The target is the cell division protein BolA, from a Gammaproteobacteria bacterium: MKDEIVTALKTAFPDANIDLELSGNRAELAIVSSAFAGLARVRRQQAVYACIQQFIADGSLHAVTMRVLTPDEARAG
The starting binder is a nanobody, numbered here straight along the chain: QVQLVESGGGLVQAEGSLRLSCLVSGDGFSISILGWYRQAPGKQREFVARILGRRNIYYADSVRGRFTISKDNSKKTLYLQMGSLQPEDTAVYYCRLVDDGDYWGQGTQVTVSS

Predicted starting complex, target first:
Amino acid sequence: MKDEIVTALKTAFPDANIDLELSGNRAELAIVSSAFAGLARVRRQQAVYACIQQFIADGSLHAVTMRVLTPDEARAG
Amino acid sequence: QVQLVESGGGLVQAEGSLRLSCLVSGDGFSISILGWYRQAPGKQREFVARILGRRNIYYADSVRGRFTISKDNSKKTLYLQMGSLQPEDTAVYYCRLVDDGDYWGQGTQVTVSS
Repeated sequence: MKDEIVTALKTAFPDANIDLELSGNRAELAIVSSAFAGLARVRRQQAVYACIQQFIADGSLHAVTMRVLTPDEARAG
Repeated sequence: QVQLVESGGGLVQAEGSLRLSCLVSGDGFSISILGWYRQAPGKQREFVARILGRRNIYYADSVRGRFTISKDNSKKTLYLQMGSLQPEDTAVYYCRLVDDGDYWGQGTQVTVSS
């Protein structure tokens, strides 16, 4: 399941640096992508959710906590 | 609410090694930006190292090659392995966590004697 989730995210965000930790049906996700530039946090989160919606819909994931940053934001801290 | 507690500071001779730990209570450890900063007497607090996830790691030029930042998500603990210590590394070292908030520990003193 983890590999499938990462593959879905890489397909949508090919430049992304992805850190995913799964605990049962809960996920903690850090994703760094230039694609988020110019997007508000909510829009970034919506774009990420769209990529993994299939896993939420079939019950594989129940809760996803995410940090969605551009490379510049990740560098600045 | 997030609380950070540093430990592992102390007195060490030049060229020695020391490992700092930062125990984090609260949620969000695995996906937060975590870092180490330091402040020497009479100087401004300066960046030392930062980690996001497992792969986004950044160091100040003055410590690159000598210090290693790491973390253990299961223990909610951030580490700083300090090697080849010099007297100019003497400072109070602070742990920092950034998510929606910005949290600092109280600091741990590192003193490097010549």
All structures and binding outcomes below are computational estimates drawn from predicted interfaces; none has been measured.

## Trial 1: positions 50, 52, 55 and 56

The edits are Arg50 to Lys, Leu52 to His, Arg55 to Gln and Asn56 to Phe, all in CDR2 of the binder. Arg50 hydrogen-bonds through its side chain to the backbone of the target's Arg75 and packs against Gly77. Leu52 rests on the target's Ala30, Arg55 only grazes Ile18 and Asp19, and Asn56 hydrogen-bonds to Asn17 while packing on Asn17 and Val32.

Computed for this set of four: weaker binding to the target. The starting design remains the running best. The model can't place the variant reliably, so there are no new contacts to read. A likely factor is that Phe56 can't replace the hydrogen bond Asn56 makes to Asn17, though the edits can't be separated.

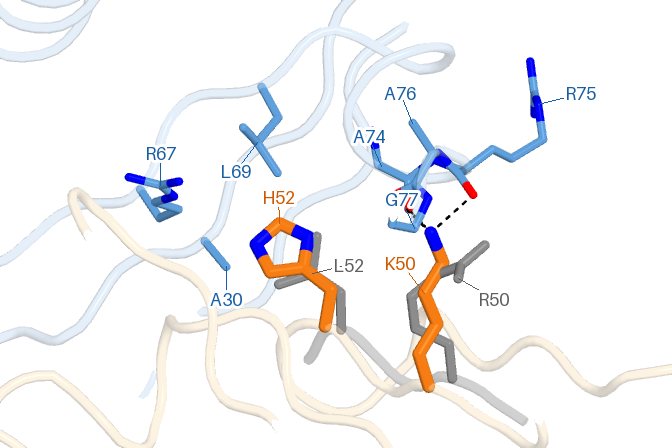
Close-up of Arg50 to Lys and Leu52 to His, with the old side chains in gray, the new ones in orange and the target's residues, including Ala30, Arg75 and Gly77, in blue. The close-ups each come from a single predicted structure, whose polar contacts are dashed; the discussion ignores those that don't recur across predictions.

## Trial 2: positions 30 and 100

The edits are Ser30 to Arg in CDR1 and Asp100 to Trp in CDR3. Ser30 hydrogen-bonds to the target's Glu28, and Asp100 forms salt bridges with the target's Arg41 and Arg67.

According to the structural model, the pair decreases binding to the target, and the running best stands. No trustworthy placement emerges. Trp100 has no negative charge to offer the two arginines, which may be part of the cost. Arg30 would seem a fair charge match for Glu28, so charge alone doesn't account for that half of the pair.

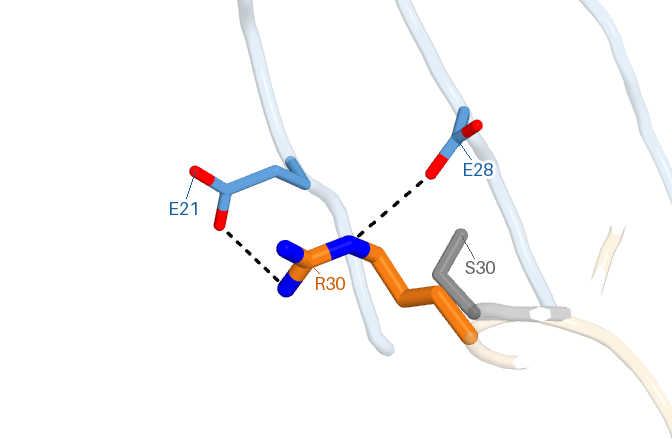
Close-up of Ser30 to Arg, with the target's Glu21 and Glu28.

## Trial 3: positions 50 and 58

The edits are Arg50 to His and Tyr58 to Thr, both in CDR2. Arg50 holds the backbone of the target's Arg75 and packs on Gly77, while Tyr58 lies against Arg75.

If I had to sum up this predicted result in a word, it'd be worse. The running best is unchanged, and the variant's contacts can't be assigned with confidence. Thr58 is small and has no aromatic ring, so it probably covers less of Arg75, but His50 could be equally to blame.

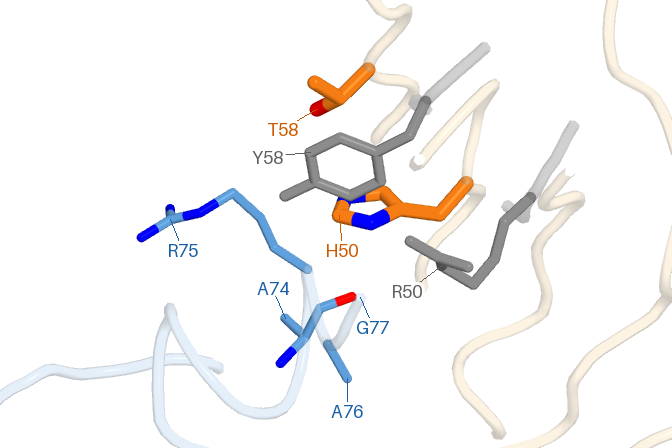
Close-up of Arg50 to His and Tyr58 to Thr, with the target's Ala74, Arg75, Ala76 and Gly77.

## Trial 4: positions 56 and 99

The edits are Asn56 to Thr in CDR2 and Asp99 to Gly in CDR3. Asn56 hydrogen-bonds to the target's Asn17 and packs on Asn17 and Val32. Asp99 makes only slight contact with the target's Arg67.

The variant should bind the target more tightly than the running best, by prediction, and both edits are carried forward. Thr56 keeps the hydrogen bond to Asn17 but loses the packing. Gly99 now hydrogen-bonds to Arg67 through its backbone, as does Ile31 in CDR1, while the salt bridges from Asp100 disappear. The new backbone bonds may outweigh those losses, but the model doesn't show which edit matters more.

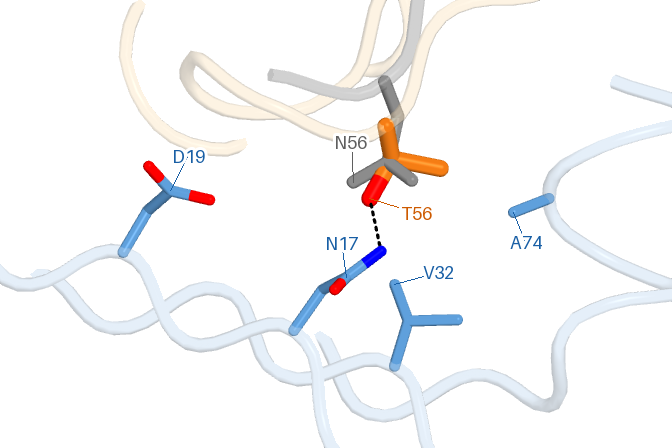
Close-up of Asn56 to Thr, with the target's Asn17, Asp19, Val32 and Ala74.

## Trial 5: positions 30 and 50

The edits are Ser30 to His in CDR1 and Arg50 to Asp in CDR2. Ser30 hydrogen-bonds to the target's Glu28. Arg50 bonds to the backbone of Arg75 and packs on Gly77.

In this binder, the pair is predicted to reduce binding by a large margin, so the running best is kept. The modelled complex is too uncertain to yield contacts. Asp50 is shorter than arginine and opposite in charge, so it is unlikely to stand in for it. His30 may also contribute.

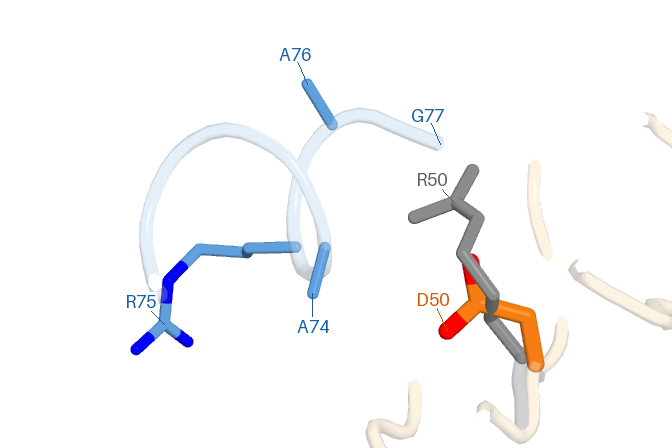
Close-up of Arg50 to Asp, the variant laid onto the earlier design's pose, with the target's Ala74, Arg75, Ala76 and Gly77.

## Trial 6: positions 33 and 56

The edits are Ile33 to Phe in CDR1 and Thr56 to Ser in CDR2. Ile33 packs on the target's Leu69 and Gly77, and Thr56 hydrogen-bonds to Asn17.

Introduced into the binder, the pair gives an affinity that is expected to be badly compromised. The running best stays put, and again no dependable placement is found. Ser56 still carries a hydroxyl, so the bulkier Phe33 is the more suspect change, though nothing here isolates it.

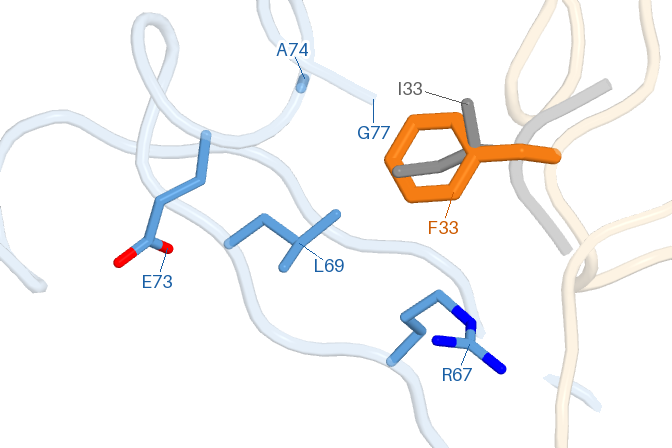
Close-up of Ile33 to Phe, with the target's Arg67, Leu69, Glu73, Ala74 and Gly77.

## Trial 7: positions 28, 54, 56 and 98

The edits are Gly28 to Ser in CDR1, Arg54 to Tyr and Thr56 to Asn in CDR2, and Val98 to Leu in CDR3. Gly28 and Val98 have no steady contact with the target. Arg54 hydrogen-bonds to Asp19 through its backbone, and Thr56 bonds to Asn17.

Computed for these four together: tighter binding to the target. All four join the running best. Asn56 keeps the bond to Asn17 and packs on Val32 once more, and Tyr54 keeps its backbone bond to Asp19. Ser28 and Leu98 lightly touch Glu28 and Gly77. Elsewhere, the binder's Asn73 packs on Glu21, and Asp100 regains its salt bridge with Arg67. The recovered contacts plausibly help, but no single edit can claim the gain.

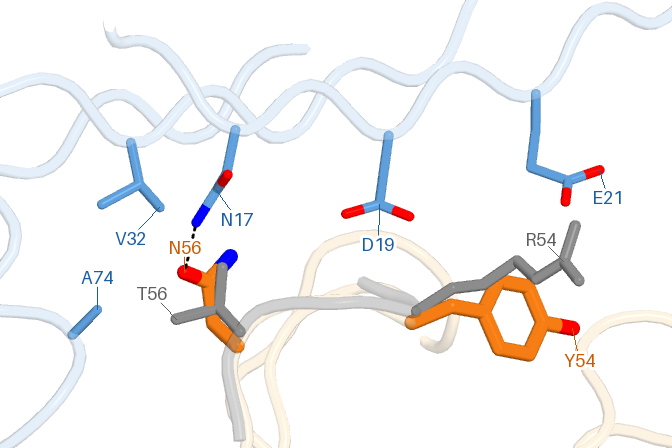
Close-up of Thr56 to Asn and Arg54 to Tyr, with the target's Asn17, Asp19, Glu21, Val32 and Ala74.

## Trial 8: positions 58 and 99

The edits are Tyr58 to Met in CDR2 and Gly99 to Glu in CDR3. Tyr58 packs on the target's Ala74 and Arg75, and Gly99 sits lightly against Arg67.

According to the structural model, the pair sharply decreases binding to the target. The running best holds, and the variant's interface can't be resolved. Met58 is greasy but not aromatic, which may make it a poor substitute against Arg75. Glu99 should suit Arg67 by charge, so the contacts leave its part unexplained.

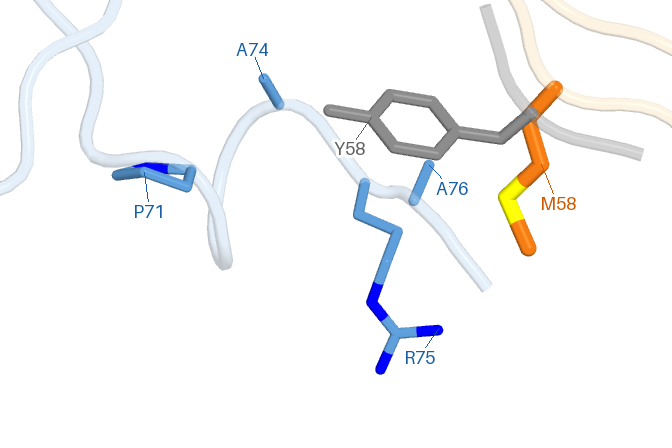
Close-up of Tyr58 to Met, with the target's Pro71, Ala74, Arg75 and Ala76.

## Trial 9: positions 50 and 52

The edits are Arg50 to Asp and Leu52 to Ile, both in CDR2. Arg50 bonds to the backbone of Arg75 and packs on Gly77, and Leu52 packs on the target's Ala30.

If I had to sum up the prediction in a word, it'd be worse, and by a wide margin. The running best is retained, with no clear pose for the variant. Ile52 is close to leucine in size and character, so the reversed charge at position 50 is the likelier problem, as it may have been in trial 5.

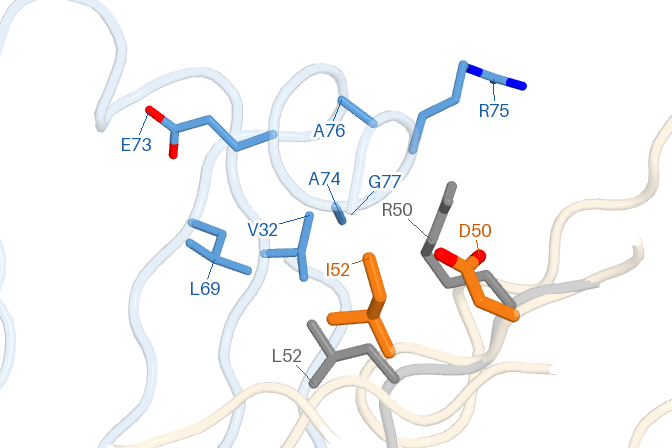
Close-up of Leu52 to Ile and Arg50 to Asp, the variant laid onto the earlier design's pose, with the target's Val32, Leu69, Arg75 and Gly77 among those drawn.

## Trial 10: positions 30, 50, 55 and 58

The edits are Ser30 to Ala in CDR1, with Arg50 to Lys, Arg55 to Ile and Tyr58 to Arg in CDR2. Ser30 bonds to Glu28, and Arg50 to the backbone of Arg75. Arg55 packs on Asn17 and bonds to the backbone of Ile18, while Tyr58 packs on Ala74 and Arg75.

The variant should bind the target far less tightly than the running best, according to the prediction, so none of the edits is kept. This time the model shows contacts, but in a different pose. Lys50 forms salt bridges with Asp19 and Glu21, Arg58 does so with Glu21 and Glu28, Ala30 packs on Arg75, and Ile55 grazes Arg67 and Gly77. The new positive charges may be drawing the binder toward the target's acidic residues, at the expense of the original fit.

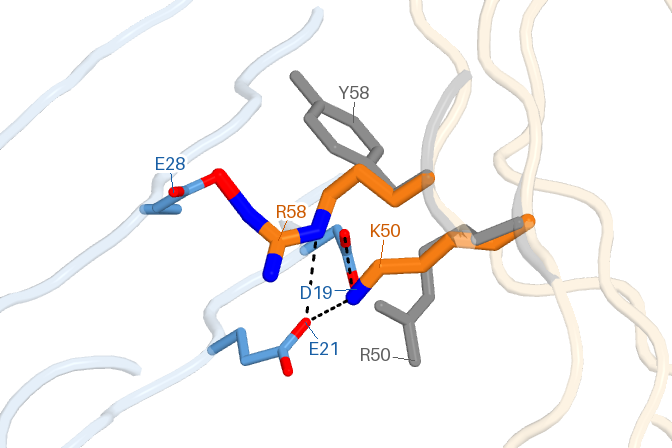
Close-up of Arg50 to Lys and Tyr58 to Arg, the old binder laid onto the new pose, with the target's Asp19, Glu21 and Glu28.

## Trial 11: positions 30, 50, 52 and 55

The edits are Ser30 to Gly in CDR1, with Arg50 to Ser, Leu52 to Arg and Arg55 to Leu in CDR2. The old residues contact, in turn, Glu28, Arg75 and Gly77, Ala30, and Asn17 with Ile18.

In this binder, the set is predicted to reduce binding severely. The running best survives, and the variant has no reliable pose. Arg52 puts a charge where leucine met the small, nonpolar Ala30, a probable mismatch, though three other contacts are disturbed as well.

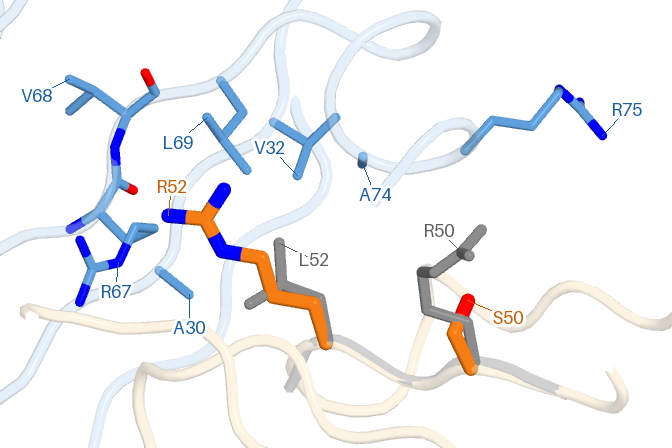
Close-up of Arg50 to Ser and Leu52 to Arg, the variant laid onto the earlier design's pose, with the target's Ala30, Val32, Leu69 and Arg75 among those drawn.

## Trial 12: positions 28 and 55

The edits are Ser28 to Gln in CDR1 and Arg55 to His in CDR2. Ser28 only brushes the target's Glu28. Arg55 packs on Asn17 and bonds to the backbone of Ile18.

Introduced into the binder, the pair gives an affinity that is predicted to be improved, and both edits enter the running best. Gln28 hydrogen-bonds to Arg67, while His55 packs on Asn17 and Asp19 and hydrogen-bonds to Asp19. Gln28 is longer than serine and still polar, which probably helps it reach Arg67. The two contributions remain unseparated.

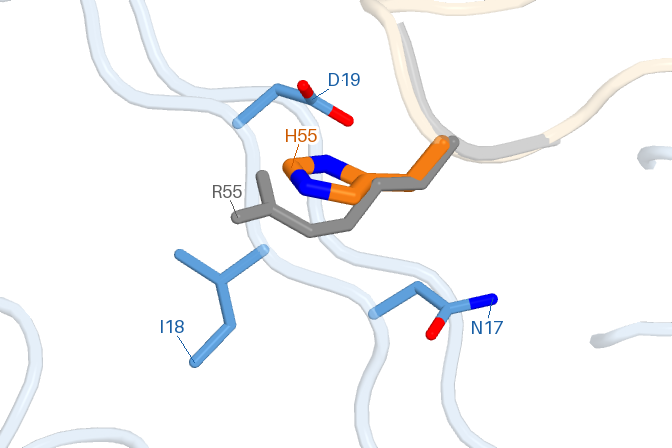
Close-up of Arg55 to His, with the target's Asn17, Ile18 and Asp19.

## Trial 13: positions 30, 33, 50 and 100

The edits are Ser30 to Ala and Ile33 to Phe in CDR1, Arg50 to Met in CDR2 and Asp100 to Ala in CDR3. Ser30 bonds to Glu28, Ile33 packs on Leu69 and Gly77, Arg50 bonds to the backbone of Arg75, and Asp100 pairs with Arg67.

Computed for this set: much weaker binding to the target. The running best is untouched, and no contacts can be trusted. Ala30, Met50 and Ala100 all lack the polar or charged groups they replace, a reasonable explanation for much of the loss.

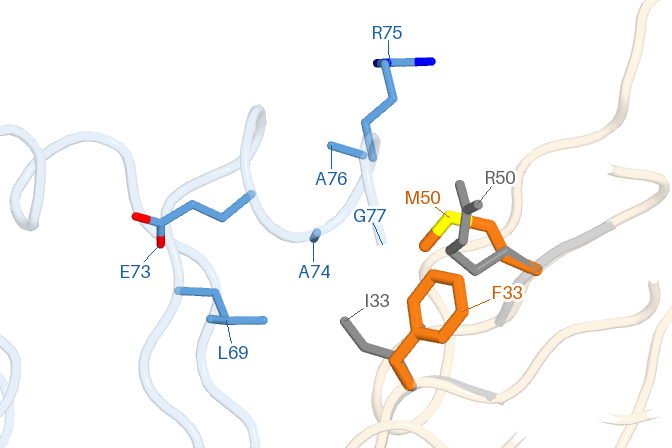
Close-up of Arg50 to Met and Ile33 to Phe, the variant laid onto the earlier design's pose, with the target's Leu69, Glu73, Arg75 and Gly77 among those drawn.

## Trial 14: positions 31, 52, 54 and 99

The edits are Ile31 to Val in CDR1, Leu52 to Lys and Tyr54 to Phe in CDR2, and Gly99 to Asn in CDR3. Ile31 packs on Glu28, Leu29, Ala30, Thr65 and Met66 and makes a backbone bond to Arg67. Leu52 packs on Ala30, Tyr54 makes a backbone bond to Asp19, and Gly99 lightly touches Arg67.

According to the structural model, the set greatly decreases binding to the target. The running best remains, and the variant's placement is unclear. Lys52 brings a charge to a nonpolar contact, so it is a natural suspect, but not a proven one.

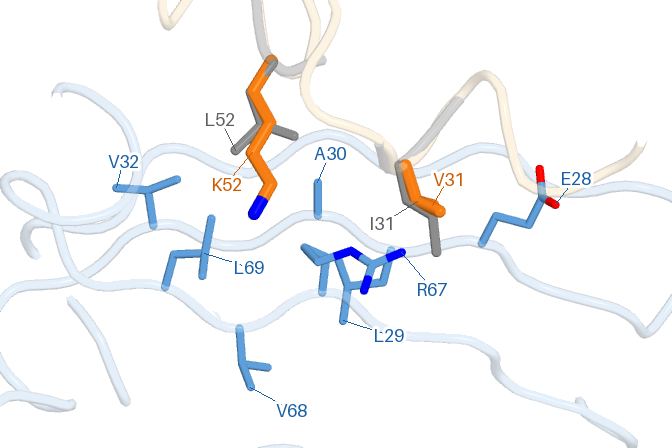
Close-up of Ile31 to Val and Leu52 to Lys, the variant laid onto the earlier design's pose, with the target's Glu28, Leu29, Ala30 and Arg67 among those drawn.

## Trial 15: positions 54, 56, 98 and 101

The edits are Tyr54 to Arg and Asn56 to Asp in CDR2, with Leu98 to Ser and Gly101 to Glu in CDR3. Tyr54 makes a backbone bond to Asp19, Asn56 bonds to Asn17 and packs on Val32, Leu98 packs on Gly77, and Gly101 has no steady contact.

If I had to sum up the predicted effect in a word, it'd be worse. The running best carries on as before. Arg54 gains a salt bridge with Asp19, and Asp56 keeps its old contacts but sits near Asp19, a like charge. Ser98 barely reaches Gly77, Glu101 finds no partner, and packing by Leu52 on Ala30 and His55 on Asp19 is lost. The repulsion and lost packing may together outweigh the new salt bridge.

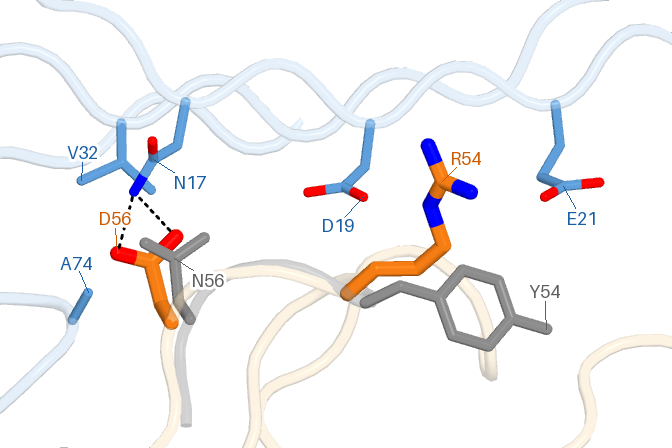
Close-up of Asn56 to Asp and Tyr54 to Arg, with the target's Asn17, Asp19, Glu21, Val32 and Ala74.

## Trial 16: positions 32 and 100

The edits are Ser32 to Asn in CDR1 and Asp100 to Leu in CDR3. Ser32 barely meets the target's Arg67, while Asp100 forms a salt bridge with it.

The variant should, by prediction, bind the target far less tightly than the running best, and neither edit is adopted. Its pose is not well defined. Leu100 can't pair with Arg67 by charge, which likely hurts, though Asn32 is not ruled out.

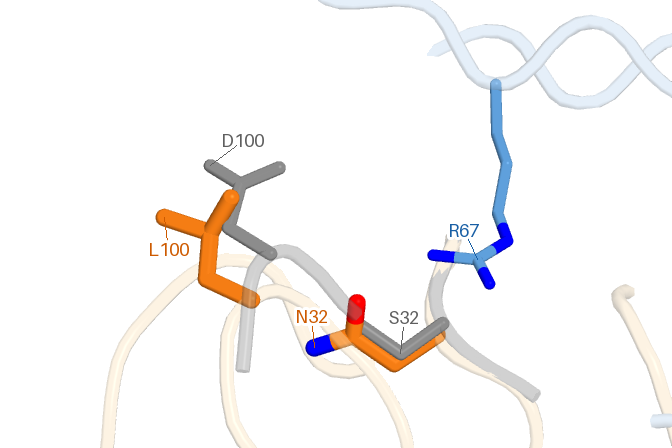
Close-up of Asp100 to Leu and Ser32 to Asn, with the target's Arg67.

The overall best is therefore the design from trial 12, predicted to bind far better than the start. It differs from the start by Gly28 to Gln, Arg54 to Tyr, Arg55 to His, Val98 to Leu and Asp99 to Gly: QVQLVESGGGLVQAEGSLRLSCLVSGDQFSISILGWYRQAPGKQREFVARILGYHNIYYADSVRGRFTISKDNSKKTLYLQMGSLQPEDTAVYYCRLLGDGDYWGQGTQVTVSS

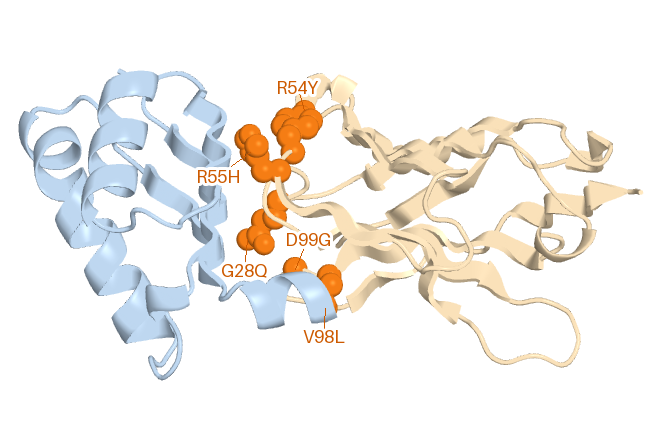
The whole final complex, with the target in pale blue, the binder in pale orange and the side chains that differ from the start as orange spheres.

## What this target wants from a binder

The predictions favor keeping Arg50, whose side chain holds the backbone of Arg75. Lys, His, Asp, Ser and Met all accompany losses there, though never alone. Tyr58 also looks worth keeping beside Arg75, since Thr, Met and Arg fare worse in combination.

Nonpolar contacts call for fitted, uncharged side chains: Ile31 and Leu52 around Ala30, and Ile33 against Leu69 and Gly77. Phe at 33 fails twice in company, and His, Ile, Arg and Lys at 52 all appear in losing sets. Leu98 adds a modest contact with Gly77.

At the polar edge, small Ser30 suits Glu28 better than any replacement tried, again only in combinations. Asn56 suits Asn17 and Val32. Thr is tolerated in one improved design, while Asp risks repulsion from Asp19. His55 offers Asp19 a polar partner.

Around Arg67, the predictions favor Gln28, Gly99 and an acidic Asp100. Trp, Ala and Leu at 100 all come with losses, yet trial 4 improves without that salt bridge, so its weight is uncertain. Above all, avoid trading a fitted contact for extra charge: new salt bridges in trials 10 and 15 don't rescue the predicted binding.